The starting design is a 125-residue nanobody directed at bacterial holo-[acyl-carrier-protein] synthase, and it sits with all three CDR loops against a largely helical surface. None of these binders has been made or tested, and both structures and binding effects are predictions.

Target sequence: MVGVDLVEVGRIRDVASRFGDRFLKRVFTRRELEYCTGRRDPYPHLAARWAAKEAFVKALGAGFGRGIKWKDVELLPGGDRPYLVLSGRASELLGEGRAEVSISHTDSYAVAVVVIFPR

Starting design: QVQLVESGGGSVQAGGSLRLSCAASGQTSSIEAMGWFRQAPGKEREGVAALYRISGNTYYADSVKGRFTVSLDNAKNTVYLQMNSLKPEDTALYYCAARRWSDPDDPAFSGYDYWGQGTQVTVSA

Computed backbone of the complex, before any changes:
Amino acid sequence: MVGVDLVEVGRIRDVASRFGDRFLKRVFTRRELEYCTGRRDPYPHLAARWAAKEAFVKALGAGFGRGIKWKDVELLPGGDRPYLVLSGRASELLGEGRAEVSISHTDSYAVAVVVIFPR
Amino acid sequence: QVQLVESGGGSVQAGGSLRLSCAASGQTSSIEAMGWFRQAPGKEREGVAALYRISGNTYYADSVKGRFTVSLDNAKNTVYLQMNSLKPEDTALYYCAARRWSDPDDPAFSGYDYWGQGTQVTVSA
């Protein structure tokens, strides 16, 4: 099972400016926000996390409207590469499966690919 | 831990301008917002201006709107307060403050965790 999502960095920037910090705190976990704030430009990294959340939901064949919350899918920095931490409904639907993620971004776009391996 | 060091205070005549600076150091990635507070002698400390680091949104006390501008230099981890059209009523000890990530509904001037020592601003009639 595979999901991919491509996100315009400028769109994330525009939404954050229009809807403010309440929006950011509803979509991103504190750990995600702390990581992104440590970067020179947080928006490519926020866009990558958005793309990872979308790609995971697509890989499950589910939508956020099926009880999965944005913060249930968390993308954290790892030693060599970022990794997903799943909670709530996202974890329940994944079950015994394993999700792998890869991301890339430019100043303008972020992309995430999620592959779910069944047990 | 975050350390905050203010500078740029001083004395000016009414109508003058000053620019305050606050350099942040330490674990600054934990900070969602930085702000300026002031306390005049015999009065309670009040919020003046606040800036949210990711969104760039700013908030001002009514008494300073249009006269004061808060801004951030991320490269230097430094927040500024540009104070124009100063009035004697602006005379106070000005504090830089920083707030860690908080609940979405918290007001802009509440819940500040880290404080500087303050810098004096004096505005003569």
């Amino acid at each position: 099972m595979v999901g991919v999502d491509l996100v315009e960095v400028g769109r994330i920037r525009d939404v954050a400016s229009r809807f403010g910090d309440r929006f950011l705190k509803r979509v991103f976990t504190r750990r995600e926000l702390e990581y992104c704030t440590g970067r020179r430009d947080p928006y490519p990294h926020l866009a990558a996390r958005w793309a990872a959340k979308e790609a995971f939901v697509k890989a499950l064949g589910a939508g956020f409207g099926r009880g999965i919350k944005w913060k249930d899918v968390e993308l954290l920095p790892g030693g060599d590469r970022p990794y997903l931490v799943l909670s709530g409904r996202a974890s329940e639907l994944l079950g015994e499966g394993r999700a792998e993620v890869s991301i890339s971004h430019t100043d303008s776009y972020a992309v995430a690919v999620v592959v779910i391996f069944p047990r | 831990q975050v350390q905050l060091v203010e500078s740029g205070g001083g004395s000016v005549q009414a109508g003058g301008s000053l620019r305050l600076s606050c350099a942040a150091s330490g674990q600054t990635s934990s900070i969602e917002a930085m702000g300026w507070f002031r306390q005049a002698p015999g009065k309670e400390r009040e919020g003046v201006a606040a800036l949210y680091r990711i969104s760039g949104n700013t908030y001002y006390a009514d008494s300073v709107k249009g006269r004061f501008t808060v801004s951030l230099d991320n490269a230097k981890n430094t927040v500024y307060l540009q104070m124009n059209s100063l009035k004697p009523e602006d005379t106070a000890l000005y504090y830089c403050a920083a707030r860690r990530w908080s609940d979405p509904d918290d007001p802009a001037f509440s819940g500040y965790d880290y404080w500087g020592q303050g810098t004096q601003v004096t505005v003569s009639a």

Numbering is sequential along each chain and follows no antibody scheme. In CDR1, Glu32 forms a salt bridge with target Lys25. In CDR2, Tyr52 and Ser55 meet target Asp21, while Ile54 rests against target Leu24, Pro42 and Tyr43. CDR3 lays Trp101 across target Arg30, Leu33 and Glu34, holds Arg99 and Ser102 beside target Lys25, and pairs Asp105 with target Arg22.

## Candidate 1: Ser102Ile

Ser102 in CDR3 makes a backbone hydrogen bond with target Lys25. Predicted affinity after Ser102Ile is reduced. No reliable pose emerges, but a bulkier side chain may disturb the loop shape that supports this bond.

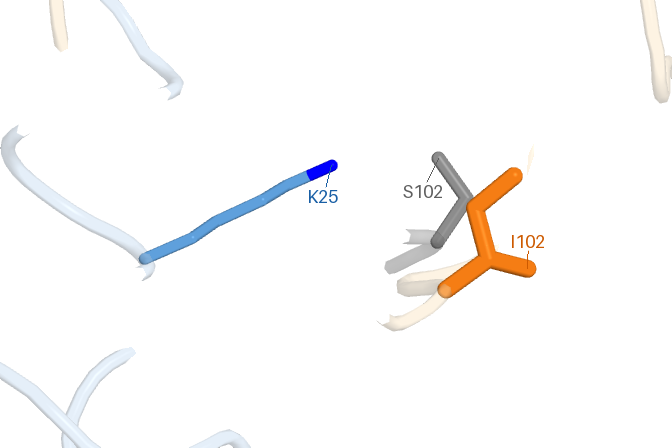
Ser102Ile beside target Lys25, with the old side chain gray, the new one orange and the target blue. Each close-up shows one of several predicted models, with close polar atoms joined by dashes; the discussion ignores those that don't recur across predictions.

## Candidate 2: Ser55Ala

Ser55 in CDR2 hydrogen-bonds to target Asp21. Grafting Ser55Ala onto the running best improves its modelled grip, and the replacement is carried forward. Alanine lies against target Gly20 and Asp21 with a backbone hydrogen bond to the latter, and binder Asn57 gains a bond to the Asp21 backbone. A compact methyl group probably helps the loop settle here.

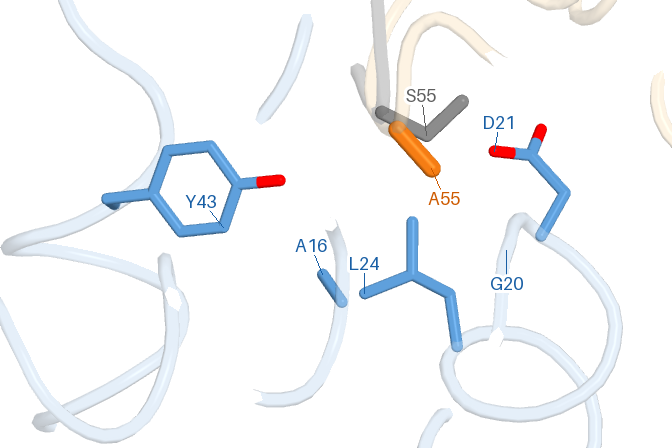
Ser55Ala with target Ala16, Gly20, Asp21, Leu24 and Tyr43.

## Candidate 3: Ile54Glu

Ile54 in CDR2 now touches target Leu24, Thr37 and Tyr43, with a backbone hydrogen bond to Tyr43. With the running best as the baseline, Ile54Glu sharply lowers predicted affinity. The pose is uncertain, and burying a charge in this largely nonpolar patch is the likely cost.

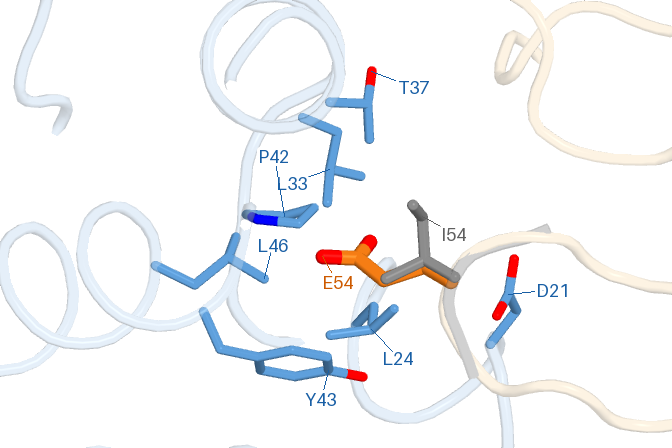
Ile54Glu laid onto the earlier pose, with target Asp21, Leu24, Thr37 and Tyr43.

## Candidate 4: Ala55Ile

Binder Ala55 sits against target Gly20 and Asp21. Once Ala55Ile is introduced, the nanobody is expected to bind much more weakly. It cannot be placed with confidence, perhaps because isoleucine needs more room than the nearby target backbone allows.

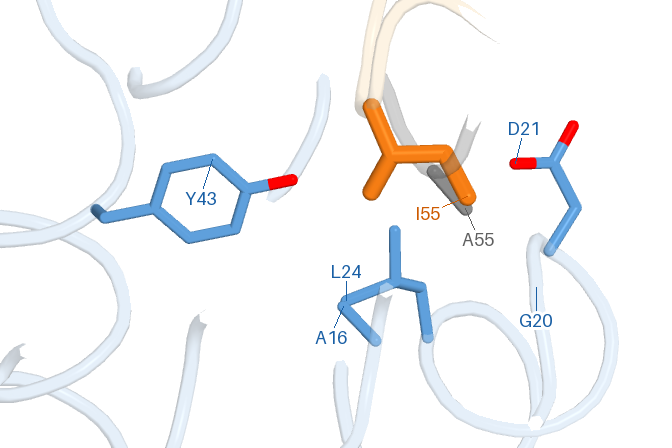
Ala55Ile with target Ala16, Gly20, Asp21, Leu24 and Tyr43.

## Candidate 5: Arg99Glu

Arg99 in CDR3 holds a positive charge near target Lys25, which is also positive. Computed affinity after Arg99Glu is greatly reduced, and no dependable pose results. The contacts do not explain this, since reversing the charge should relieve a repulsion.

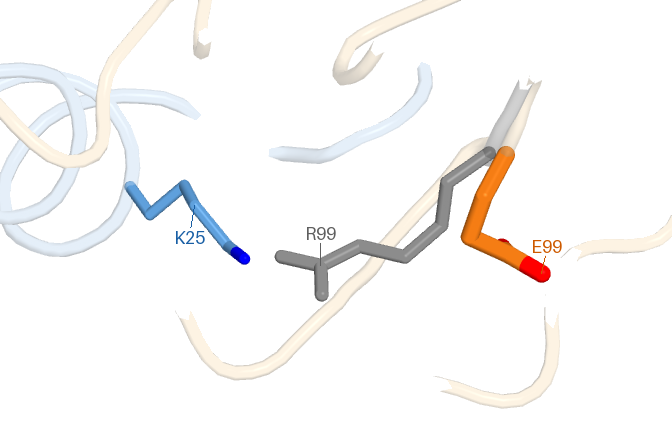
Arg99Glu laid onto the earlier pose, with target Lys25.

## Candidate 6: Ala55Leu

Leucine, which branches farther from the backbone than isoleucine, replaces binder Ala55 next to target Gly20 and Asp21. Grafting Ala55Leu onto the running best greatly loosens its predicted grip. The placement is again unresolved, suggesting that bulk matters more than the branch point.

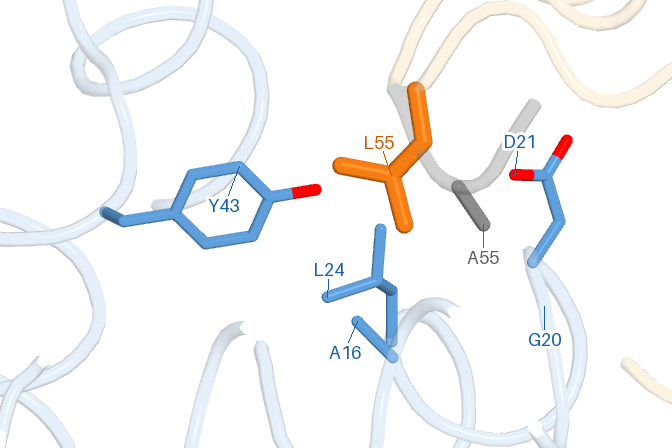
Ala55Leu with target Ala16, Gly20, Asp21, Leu24 and Tyr43.

## Candidate 7: Asp106Gly

Asp106 in CDR3 has no consistent contact with the target. Relative to the running best, Asp106Gly steeply lowers computed affinity. There is no settled pose or lost contact to account for this, although glycine may make the loop too flexible.

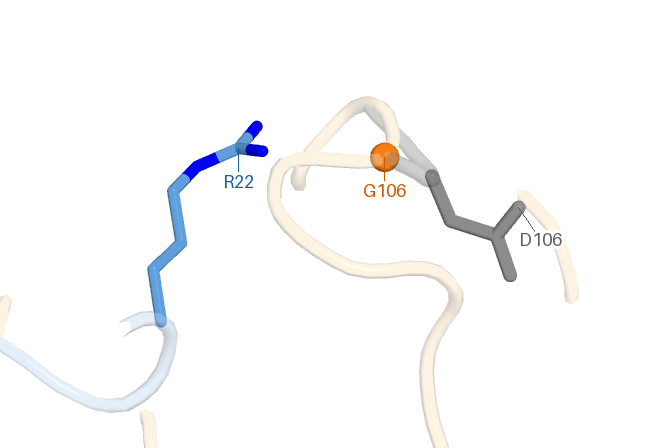
Asp106Gly laid onto the earlier pose, with target Arg22.

## Candidate 8: Trp101Met

Trp101 in CDR3 covers target Arg30, Leu33, Glu34 and Thr37. Once Trp101Met is introduced, the nanobody becomes a weaker binder in the prediction. Its contacts are uncertain, but methionine, though hydrophobic, probably cannot match the broad, rigid face of the indole ring.

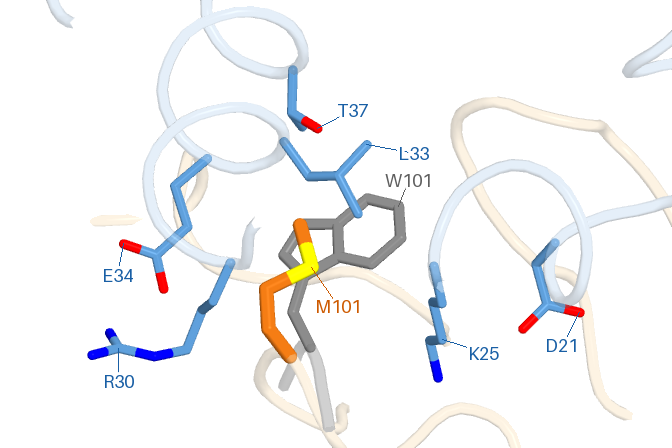
Trp101Met with target Arg30, Leu33, Glu34 and Thr37.

## Candidate 9: Ile54Gln

A neutral amide replaces binder Ile54, which rests on target Leu24, Thr37 and Tyr43. Predicted affinity after Ile54Gln is far lower, with no clear binding position. Taken with the glutamate result, this suggests that polarity is costly here even without a charge.

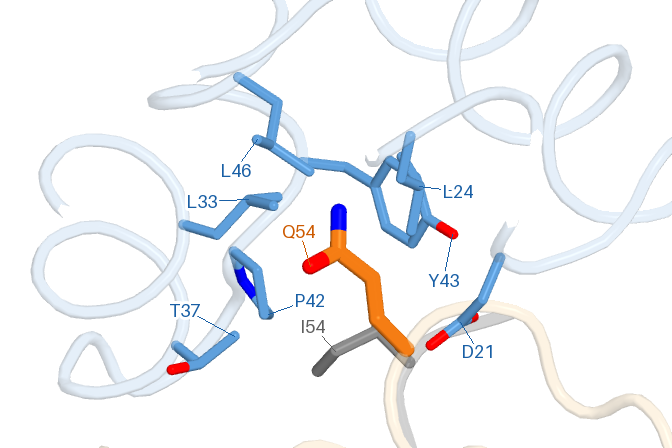
Ile54Gln laid onto the earlier pose, with target Asp21, Leu24, Thr37 and Tyr43.

## Candidate 10: Asn57Leu

Asn57 in CDR2 touches target Gly20 and hydrogen-bonds to the backbone of target Asp21. Adding Asn57Leu to the running best severely loosens its modelled grip and leaves the pose in doubt. Leucine is similar in size but cannot form side-chain hydrogen bonds, which may explain the loss.

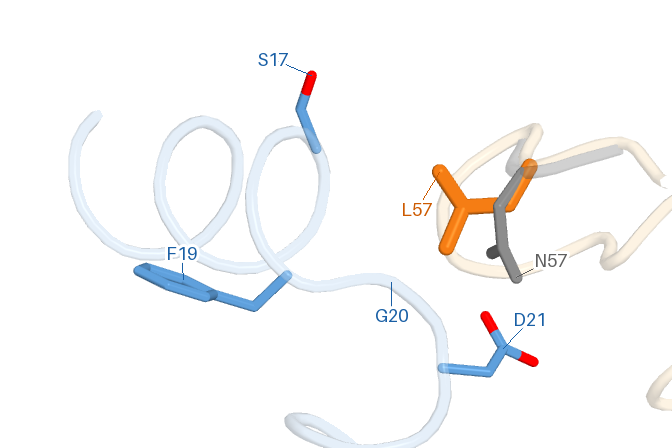
Asn57Leu laid onto the earlier pose, with target Ser17, Phe19, Gly20 and Asp21.

## Candidate 11: Ser29Asn

Ser29 in CDR1 makes a backbone hydrogen bond with target Thr37. Against the running best, Ser29Asn keeps predicted affinity near baseline and is not retained. Asparagine bonds instead to the backbone of target Glu34, apparently an even exchange.

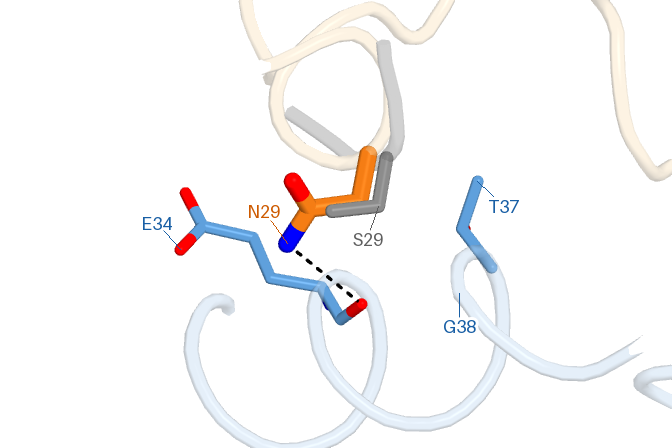
Ser29Asn with target Glu34, Thr37 and Gly38.

## Candidate 12: Trp101Ser

A small polar residue replaces binder Trp101, whose ring spans target Arg30, Leu33, Glu34 and Thr37. With Trp101Ser, the nanobody is predicted to become a much weaker binder, and no trustworthy pose appears. The loss exceeds that with methionine, consistent with a need for extensive nonpolar surface.

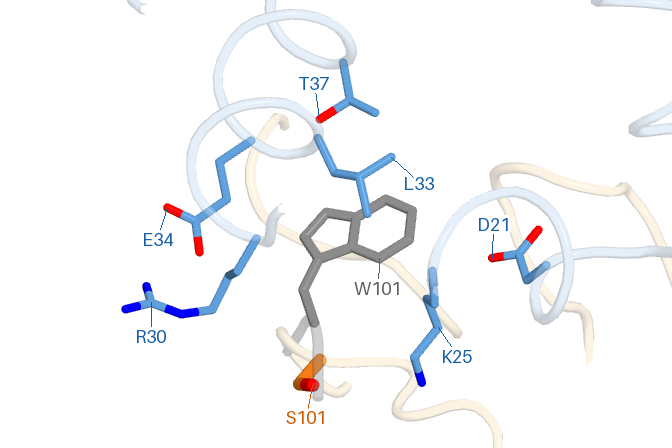
Trp101Ser laid onto the earlier pose, with target Arg30, Leu33, Glu34 and Thr37.

## Candidate 13: Glu32Asp

Glu32 in CDR1 forms a salt bridge with target Lys25 and lies near the like-charged target Asp21. Modelled affinity after Glu32Asp is sharply reduced. The new geometry is unclear, but the shorter side chain may reach the lysine poorly while still being repelled by Asp21.

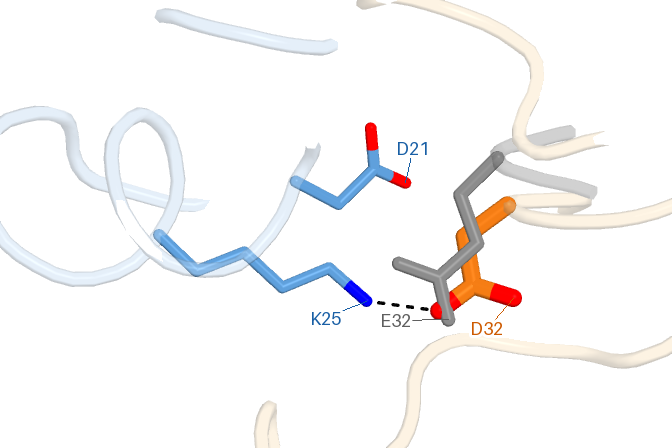
Glu32Asp with target Asp21 and Lys25.

## Candidate 14: Tyr52His

Tyr52 in CDR2 leans against target Asp21. Grafting Tyr52His onto the running best greatly weakens its computed grip. No firm pose is available, though the smaller, more polar ring plausibly fills this space less well.

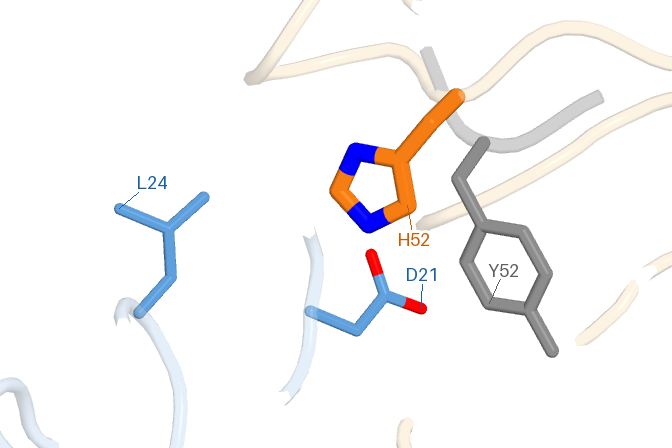
Tyr52His with target Asp21 and Leu24.

## Candidate 15: Ile54Thr

Threonine shares the branching of binder Ile54, which contacts target Leu24, Thr37 and Tyr43. With the running best as the baseline, Ile54Thr strongly lowers predicted affinity and gives no convincing pose. Three polar replacements now point to a need for hydrophobic bulk here.

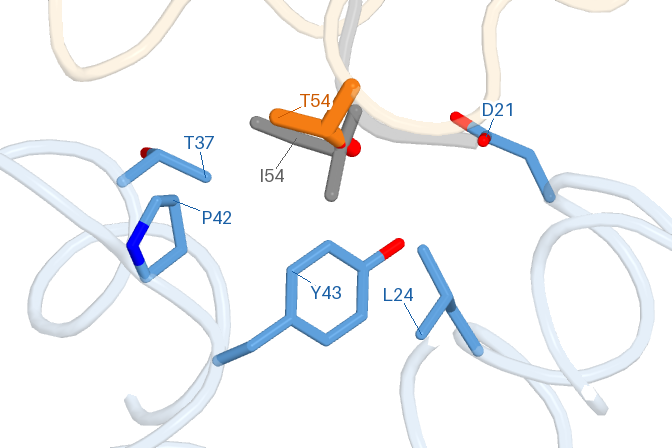
Ile54Thr laid onto the earlier pose, with target Asp21, Leu24, Thr37, Pro42 and Tyr43.

## Candidate 16: Pro104Glu

Pro104 in CDR3 only grazes target Lys25. Once Pro104Glu is introduced, the nanobody is predicted to bind more tightly, and the replacement joins Ser55Ala in the running best. Glu104 makes a backbone hydrogen bond with Lys25, although binder Asp105 now lies near the like-charged target Asp21. No new salt bridge appears, so the gain may come from freeing the backbone of proline's constraint.

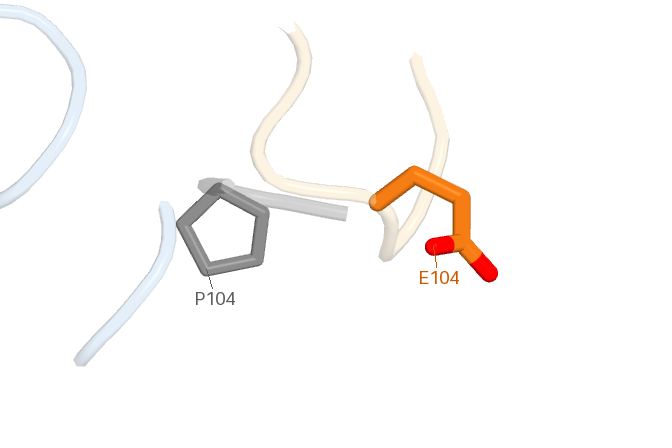
Pro104Glu with the old binder laid onto the new pose and no target residue close enough to draw.

## Candidate 17: Ser102Trp

Binder Ser102 still makes its backbone hydrogen bond with target Lys25. Expected affinity after Ser102Trp is greatly reduced, and the binding position is undetermined. Together with the isoleucine result, this suggests little room for a large side chain.

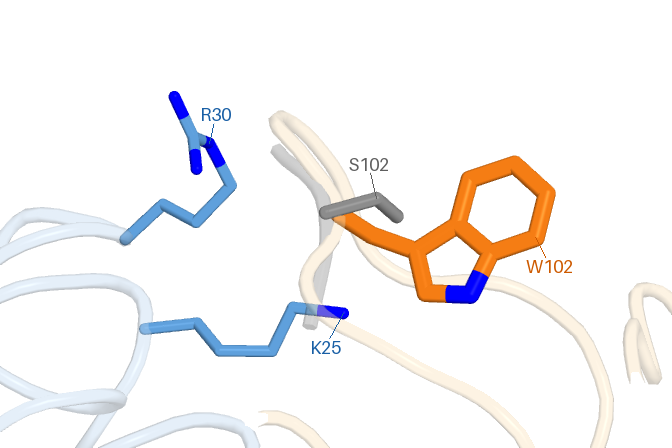
Ser102Trp laid onto the earlier pose, with target Lys25 and Arg30.

## Candidate 18: Ala55Thr

In the running best, binder Ala55 rests on target Gly20. Grafting on Ala55Thr greatly improves the predicted grip, and the replacement is kept. Threonine reaches both Ala16 and Gly20 of the target. Binder Asn57 trades its contacts with target Gly20 and Asp21 for a hydrogen bond to the backbone of target Ser17. Binder Glu32 now touches target Asp21 despite their like charges, and binder Ile54 loses contact with target Thr37. Threonine probably adds packing without the crowding of isoleucine or leucine, though the surrounding shifts may contribute.

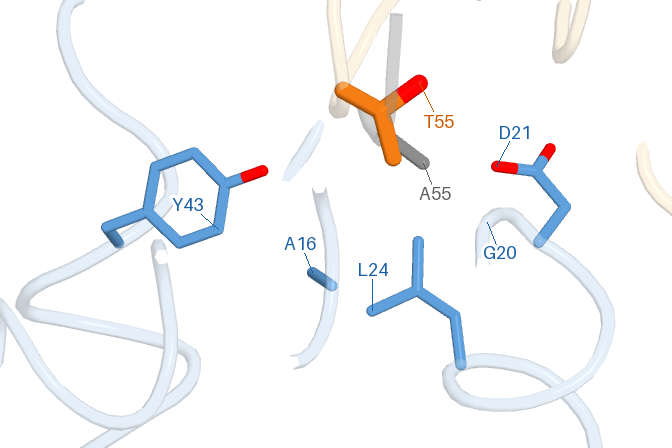
Ala55Thr with target Ala16, Gly20, Asp21, Leu24 and Tyr43.

## The final design and what the target favors

The best design overall is candidate 18, which carries Ser55Thr + Pro104Glu relative to the start and is predicted to bind far better, with a confidently modelled interface.

Final design: QVQLVESGGGSVQAGGSLRLSCAASGQTSSIEAMGWFRQAPGKEREGVAALYRITGNTYYADSVKGRFTVSLDNAKNTVYLQMNSLKPEDTALYYCAARRWSDEDDPAFSGYDYWGQGTQVTVSA

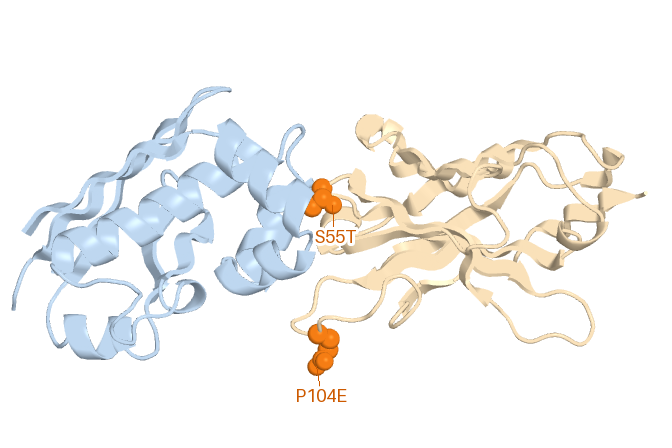
The final complex, with the target pale blue, the binder pale orange and the side chains that differ from the start as orange spheres.

The predictions favor a binder with two hydrophobic anchors: isoleucine at 54 against target Leu24, Pro42, Tyr43 and Leu46, and tryptophan at 101, which in the final design touches target Asp21, Lys25, Leu33 and Glu34 and hydrogen-bonds to Thr37. Along the target stretch from Ala16 to Asp21, they favor tyrosine at binder position 52, a compact residue at 55, with threonine the best of those tried, and a hydrogen-bonding side chain at 57.

Target Lys25 is the polar center of the modelled site, taking a salt bridge from binder Glu32 and backbone hydrogen bonds from Ser102 and Glu104. Binder Asp103 and Asp105 add salt bridges to target Lys71 and Arg22, respectively, although no candidate tests them.

On the binder, the predictions disfavor polar residues at 54, bulky ones at 55 or 102, and smaller ones at 32, 52 or 101. They also favor keeping Arg99 and Asp106, whose value is not apparent from their target contacts.